Biochemist: How does the starting nanobody sit on its target, the glutaminase GlsA from Synechocystis?

Target: MGIGVNSDPKVVHHQSIPKPNAMAIANYRAITTKQWQTWVEAARLQALNGKLPQYIPQLSLVDPGNFALDIGDQNGIIYEAGDTDLTFSLMSVVKPFLWLYILHHRGWQWAEQKVGDRPSHLPFNSVEQLEQDGGYPRNTMVNSGAICLAGHIPGATIEQRCENFLTWLNHTAQCQLWLDQELLASVHSLPNPRNLAIAHLLAAKGYVEDATLALETYNQLCCLSGCLKDLFKLGLMLQCPQPPLQPDTTARVKATMAKAGLYEMSEAFFRRTGFICKSGVSGLILACLPAPSPTIFACYSPPLNEEGNPVAPLALLEFLAEFTSRN

Starting nanobody: EVQLVESGGGLVQPGGSLRLSCAASGFTFSSYGMAWYRQAPGKGRELVAGIYSGGYTSYADSVKGRFTISRDNAKNTLYLQMNSLRPEDTAVYYCATSQWLEYGHKYDYWGQGTLVTVSS

Modelled complex:
Amino acid sequence: MGIGVNSDPKVVHHQSIPKPNAMAIANYRAITTKQWQTWVEAARLQALNGKLPQYIPQLSLVDPGNFALDIGDQNGIIYEAGDTDLTFSLMSVVKPFLWLYILHHRGWQWAEQKVGDRPSHLPFNSVEQLEQDGGYPRNTMVNSGAICLAGHIPGATIEQRCENFLTWLNHTAQCQLWLDQELLASVHSLPNPRNLAIAHLLAAKGYVEDATLALETYNQLCCLSGCLKDLFKLGLMLQCPQPPLQPDTTARVKATMAKAGLYEMSEAFFRRTGFICKSGVSGLILACLPAPSPTIFACYSPPLNEEGNPVAPLALLEFLAEFTSRN
Amino acid sequence: EVQLVESGGGLVQPGGSLRLSCAASGFTFSSYGMAWYRQAPGKGRELVAGIYSGGYTSYADSVKGRFTISRDNAKNTLYLQMNSLRPEDTAVYYCATSQWLEYGHKYDYWGQGTLVTVSS
């Protein structure tokens, strides 16, 4: 659909033929710099209607105009925009990597007894969904699943558990992530009765041994922070796993992301686009794009839509999906 | 019909000031974020300043501290106060907004532009 000045767009009819080019559909490197610039500009305009999250004060204070984008593959960056030195917390983007950690160290047979792989149709922090399922979390992309898995990271203390995970992730993905102590203090200063209720229900039903340990470990993992380069490398690890990571393990993580990585819109978006995504409320989308050369999309833009997905990164993915003509 | 009409451009010496206006009609002005973009000859459009629907403002690094975006919802008007102008600020300046339409469609609206020339 065309974007025009002072026009009210209508759906163009008479055989809506995507502009298919098998090379363009399969080759993100064929997209011109001018086209990328046009899309970034349009996406950032859309973000003006987004909002910063209010329930974590440190996130509500960021410059809403912050923006960083990398798209690339194992051969390097295809396109880069914005300020790639900006730092941000992973928040929910940590959840796929917690799942990866648990699958890598404990295996699927053990893990499936603790957490499911079904989408949730209630909000990501719903106590009601967990109650309806008898304490068995729907999947690892919602809070109940992530808190459950955090409760199974080995370590004698919360800090040791977080350090074990962080050290493993940094070495495995070649990242330089760190625990943001100021953000963690901010998280501790705010009540979170939903997550507390989730942790207690998990413990009451035998899915974690210690509700406090599980919840506080989870809180620290969400405060892991990095820059765009780190986010891109996390995506590269999912798309191009190296030993000792098994391809089956990363494939399973990506399957869960396809079902649940974008809150309520996850399944419909994946069915329409083939893009496998995880969003985070700090303004992140990490996506695995289908292509002959597995491609990573990593984008930071703080303003969120009503579902909690970042507006500009999502708009960019919509432009890419339309351009590649995935029917 | 959404319309955005810019005014206030002109020729100014380096170090001078201009105030741009954008008269908006055809939509509920106060409900949407608004932006100023600029386009220098031979370059793509770039975001200069945004004012978000929630009231936050943001600026390109090149204009931070010199430009101020504001809006008057009673007059349906967006403003850009440009101070300490430099030759590299020479561009056509555009007012813009993005809106949700029925059935999930989004549409971007742009004004015709107003030329700012900063010449020593």

Structural biologist: Nothing here is measured; every structure and effect on binding is a model's prediction. Numbering is sequential along each chain, with no antibody scheme. The binder's framework Y37 and W110 lie against the target's helical E41 and L45, while CDR3 covers L45 and Q46. In CDR2, Y52 nestles among the target's A47, L48, P64 and P303.

Biochemist: Take Y to R at position 56 in CDR2, where tyrosine rests on the target's L52 and P64. Is that a stronger or weaker binder?

Structural biologist: Far weaker, by prediction. No reliable pose emerges, so contacts cannot explain it. A long, charged side chain may suit that nonpolar patch poorly.

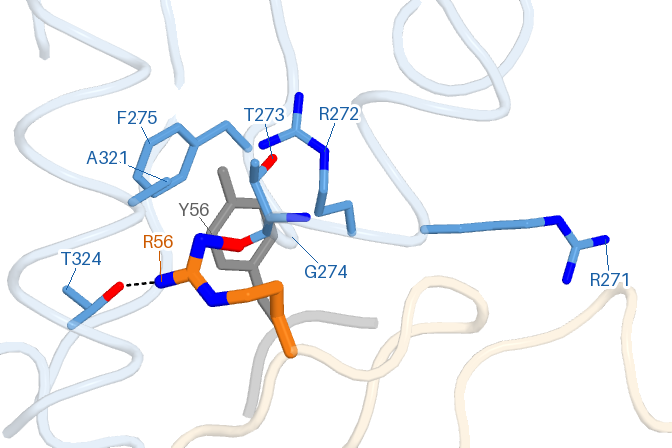
Y to R at position 56, with the old binder overlaid on the new pose, the old side chain gray, the new orange, and target residues including R272 and F275 blue. Throughout, dashed lines are the polar contacts of just the one model drawn; the text follows the consensus of the predictions, so the two can differ.

Biochemist: Which way does binding move with G to E at position 54, which has no steady contact, plus Y to S at position 56?

Structural biologist: Predicted binding stays about flat, so the start remains the running best. The pose shifts, with E54 grazing the target's K51 and S56 grazing P64. The ring at 56 appears dispensable.

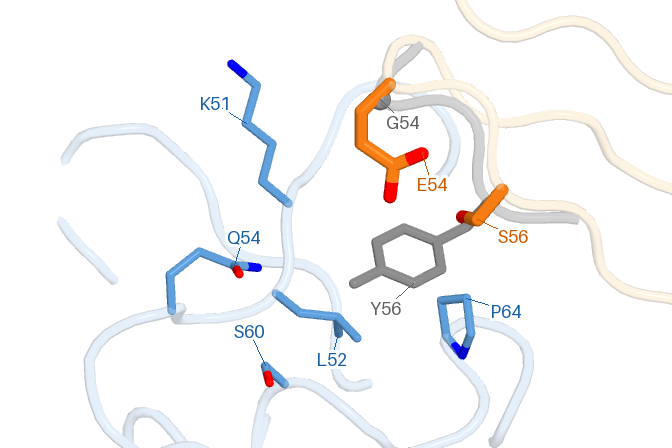
G to E at position 54 and Y to S at position 56, with target K51, L52 and P64.

Biochemist: Pair Y to S at position 56 with S to T at position 58, where serine just brushes the target's D63 and G65. Is that bad news?

Structural biologist: No, predicted binding rises, and this becomes the running best. S56 sits against the target's P64, while T58 hydrogen-bonds to D63 and touches G65. Small hydroxyl side chains may fit this loop well, though neither change earns the credit alone.

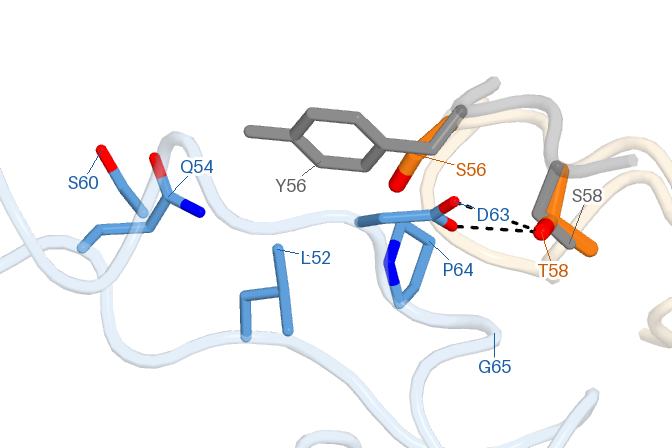
Y to S at position 56 and S to T at position 58, with target D63, P64 and G65.

Biochemist: Estimate the effect of Y to W at position 52 with T to S at position 58. Besides its packing, Y52 hydrogen-bonds to the target's P64 backbone.

Structural biologist: It is predicted to impair binding. In a shifted pose, W52 keeps the same neighbours but bonds to the target's A47 and L48 backbones. Position 58 loses its bond to D63, and the binder's S53 loses its backbone bond to L48. The larger ring may displace CDR2, but the changes are confounded.

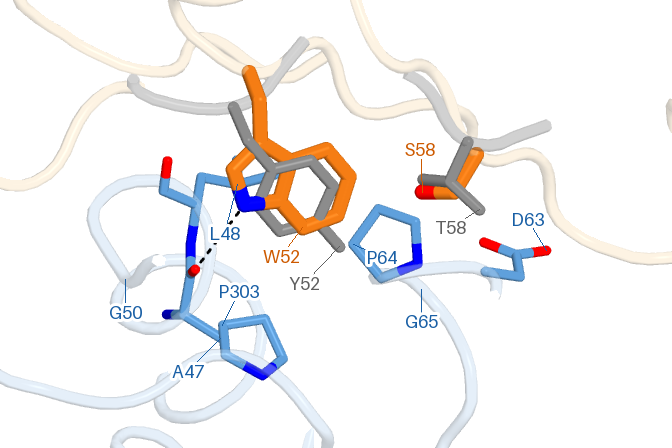
Y to W at position 52 and T to S at position 58, with target A47, L48, D63 and P64.

Biochemist: Is affinity lost or gained with Y to L at position 52 plus Y to W at position 107, a CDR3 site without steady contact?

Structural biologist: The model predicts a large loss. Leucine keeps the target's L48 and P64 but gives up A47, P303 and the hydrogen bond, while W107 finds no steady partner. The pose shifts, and the binder's S53 again loses its backbone bond. Both variants suggest tyrosine has the size and polarity for this site, although neither isolates it.

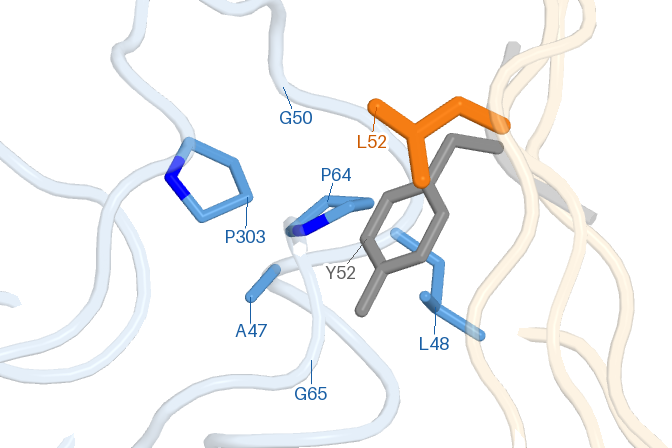
Y to L at position 52, with target A47, L48, P64 and P303.

Biochemist: In CDR3, D108 lies against the target's L45. Would D to Q at position 108 make a stronger or weaker binder?

Structural biologist: Neither; it is predicted to be comparable and is not kept. Q108 also reaches the target's A42, while the binder's K64 gains a salt bridge to D63 and its K106 loses a hydrogen bond to Q46. These may cancel.

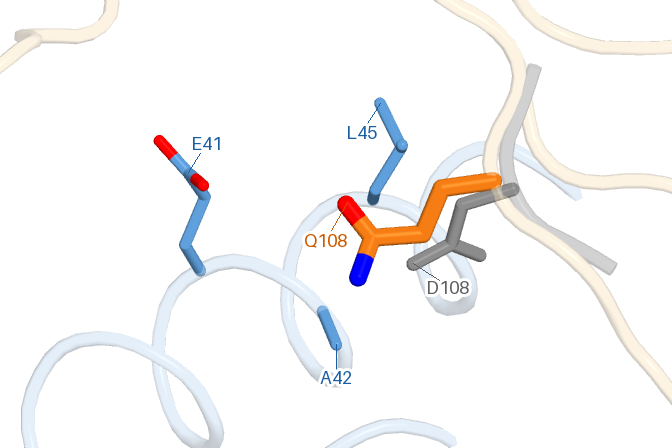
D to Q at position 108, with target E41, A42 and L45.

Biochemist: Where does binding go with K to R at position 106, replacing the lysine that touches and bonds to the target's Q46?

Structural biologist: Essentially nowhere, in the model. R106 lies against the target's Q46 and F319 without that bond, plausibly an even trade. The lysine stays.

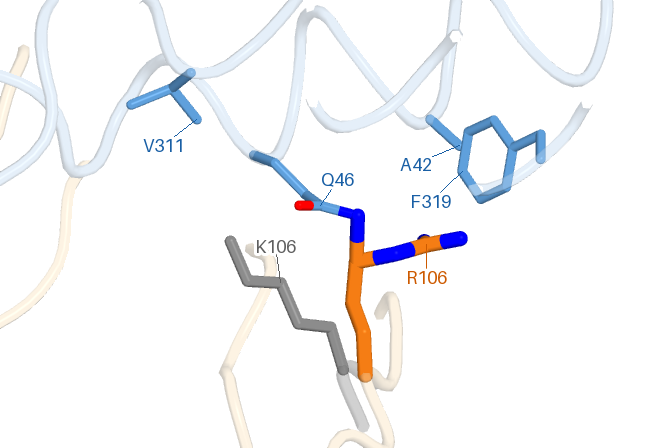
K to R at position 106, with target Q46 and F319.

Biochemist: S31 in CDR1 has no steady target contact. Is S to D at position 31 bad news?

Structural biologist: No, good news: computed binding rises, giving a new running best. D31 has no steady partner either, so the contacts do not explain the gain.

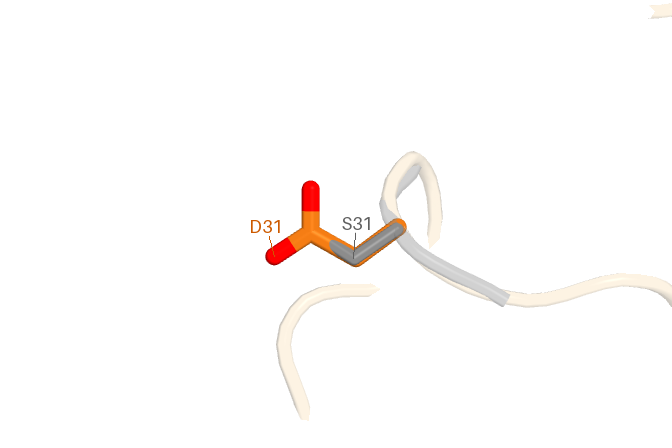
S to D at position 31, with no target residue near enough to draw.

Biochemist: Estimate this combination: T to S at position 58, K to Y at position 106 and D to Q at position 108. The old residues meet the target's D63 and G65, Q46, and L45, respectively.

Structural biologist: It is predicted to improve binding slightly, and all three changes carry forward. The pose shifts. S58 bonds to the target's D63 and G65 backbone and touches P64, though the binder's Y52 loses its bond there. Y106 rests on the target's A42 and F319, and Q108 on A42 and L45. Uncharged side chains may cover these nonpolar helix faces better, but no single change can be credited.

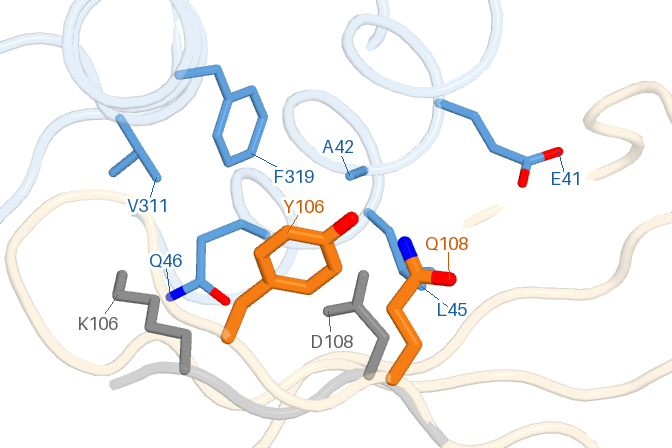
K to Y at position 106 and D to Q at position 108, with target A42, L45 and F319.

Biochemist: With serine now bonded to the target's D63 and G65, does S to T at position 58 lose or gain affinity?

Structural biologist: Neither is predicted, so serine stays. T58 keeps the D63 bond and leans on G65. The hydroxyl that both residues carry probably matters more than the methyl group.

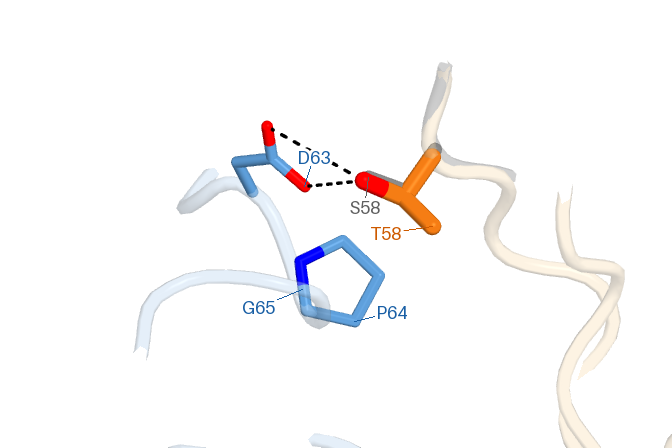
S to T at position 58, overlaid on the new pose, with target D63, P64 and G65.

Biochemist: Consider H to E at position 105 and Y to T at position 107, both CDR3 sites without steady contact. Stronger or weaker?

Structural biologist: Comparable to the running best, by prediction. The pose shifts, but neither new residue engages the target, which may explain the tolerance.

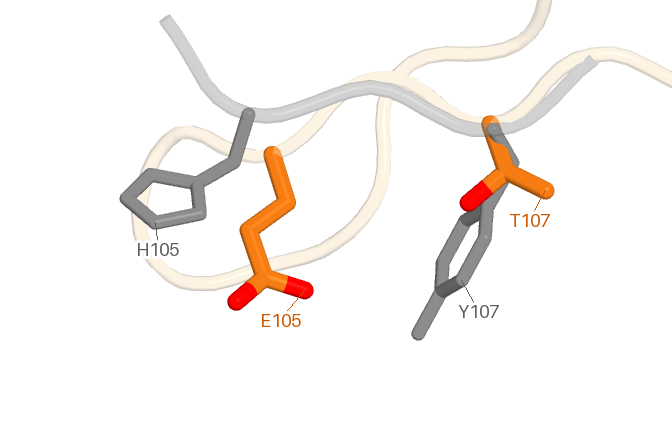
H to E at position 105 and Y to T at position 107, overlaid on the new pose, with no target residue nearby.

Biochemist: CDR3's W100 now lies against the target's Q46, A315, E318 and F319, its backbone bonding to Q46. Which way does binding move with W to F at position 100 and H to T at position 105?

Structural biologist: Modelled binding stays about level. The pose shifts, and neither new residue holds a steady contact. Tryptophan's extensive packing may contribute less than it seems to.

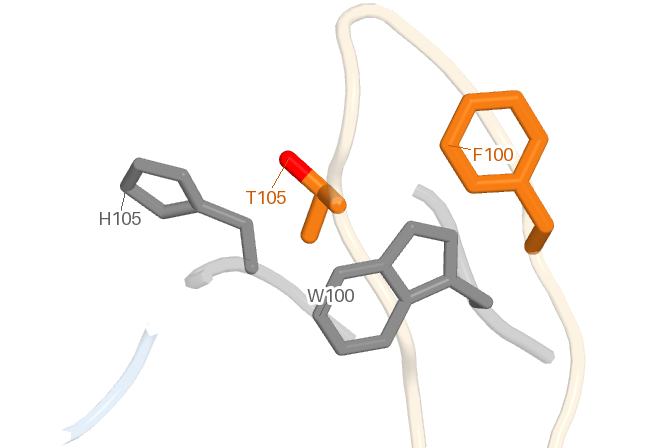
W to F at position 100 and H to T at position 105, overlaid on the new pose, with no target residue nearby.

Biochemist: Is it bad news to combine those same two changes with Y to T at position 107, another unengaged site?

Structural biologist: No, the prediction is neutral. None of the three steadily touches the target in the shifted pose. The binder's Y52 regains its bond to the target's P64 and S56 touches that proline, perhaps offsetting the losses.

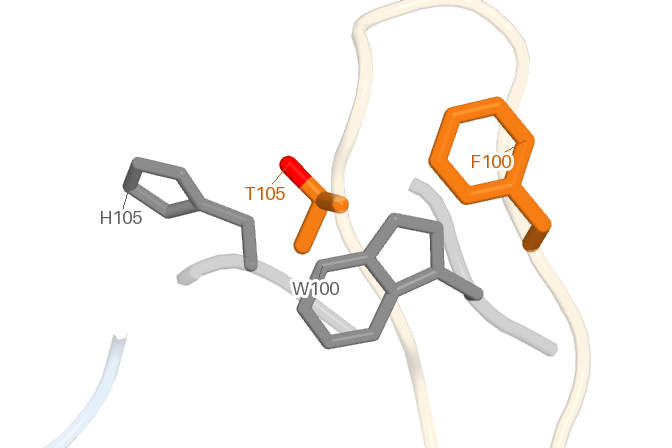
W to F at position 100 and H to T at position 105, overlaid on this variant's pose, with no target residue nearby.

Biochemist: Estimate W to F at position 100 with Y to T at position 107, replacing the packed tryptophan and unengaged tyrosine but keeping H105.

Structural biologist: It is expected to maintain binding, and the running best stands. The pose shifts and F100 again lacks steady contact, while the binder's T107, L101 and Y103 meet the target's I3, V5 and V12. That N-terminal stretch may be too flexible to offer much.

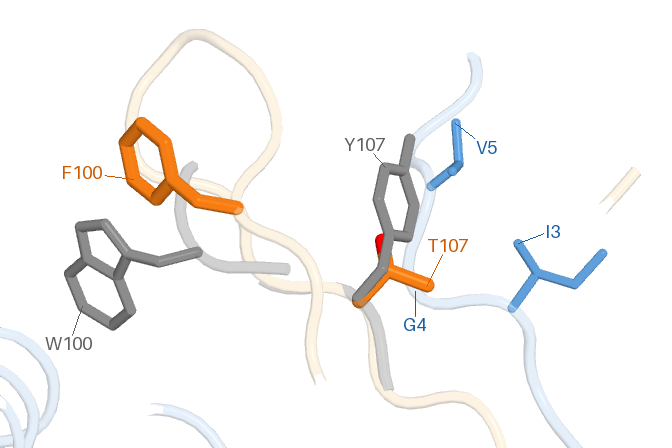
W to F at position 100 and Y to T at position 107, overlaid on the new pose, with target I3, G4 and V5.

Biochemist: Which design is best overall?

Structural biologist: This one: EVQLVESGGGLVQPGGSLRLSCAASGFTFSDYGMAWYRQAPGKGRELVAGIYSGGSTSYADSVKGRFTISRDNAKNTLYLQMNSLRPEDTAVYYCATSQWLEYGHYYQYWGQGTLVTVSS

It carries S to D at position 31, Y to S at position 56, K to Y at position 106 and D to Q at position 108, with position 58 back to serine. It is predicted to bind far better than the start, with a confidently modelled interface.

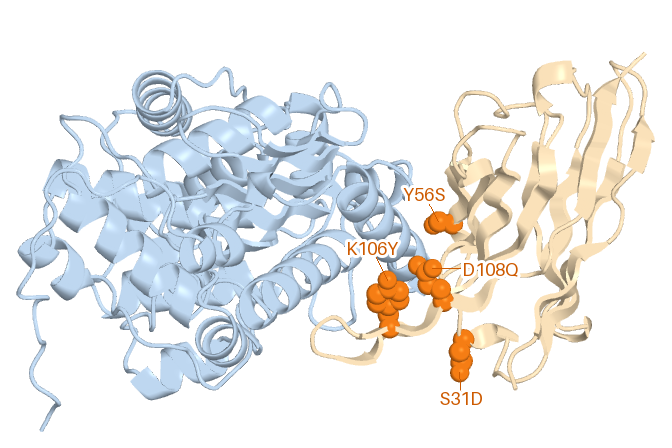
The final complex, with the target pale blue, the binder pale orange and side chains that differ from the start as orange spheres.

Biochemist: So what does this target want from a binder?

Structural biologist: The predictions favor covering the target's helix from E41 to N49. The binder does this with aromatic Y37 and W110, a salt bridge from R45 to E41, and backbone hydrogen bonds from G33, S53 and S98. Uncharged Y106 and Q108 extend the cover, as part of a slight gain.

Around the target's D63 to G65 loop, they favor tyrosine at binder position 52, small serine at 56 and a hydroxyl at 58. Aspartate at 31 helps for reasons unseen, while 100, 105 and 107 tolerate the smaller residues tried. They argue against arginine at 56 and, less cleanly, against leucine or tryptophan at 52.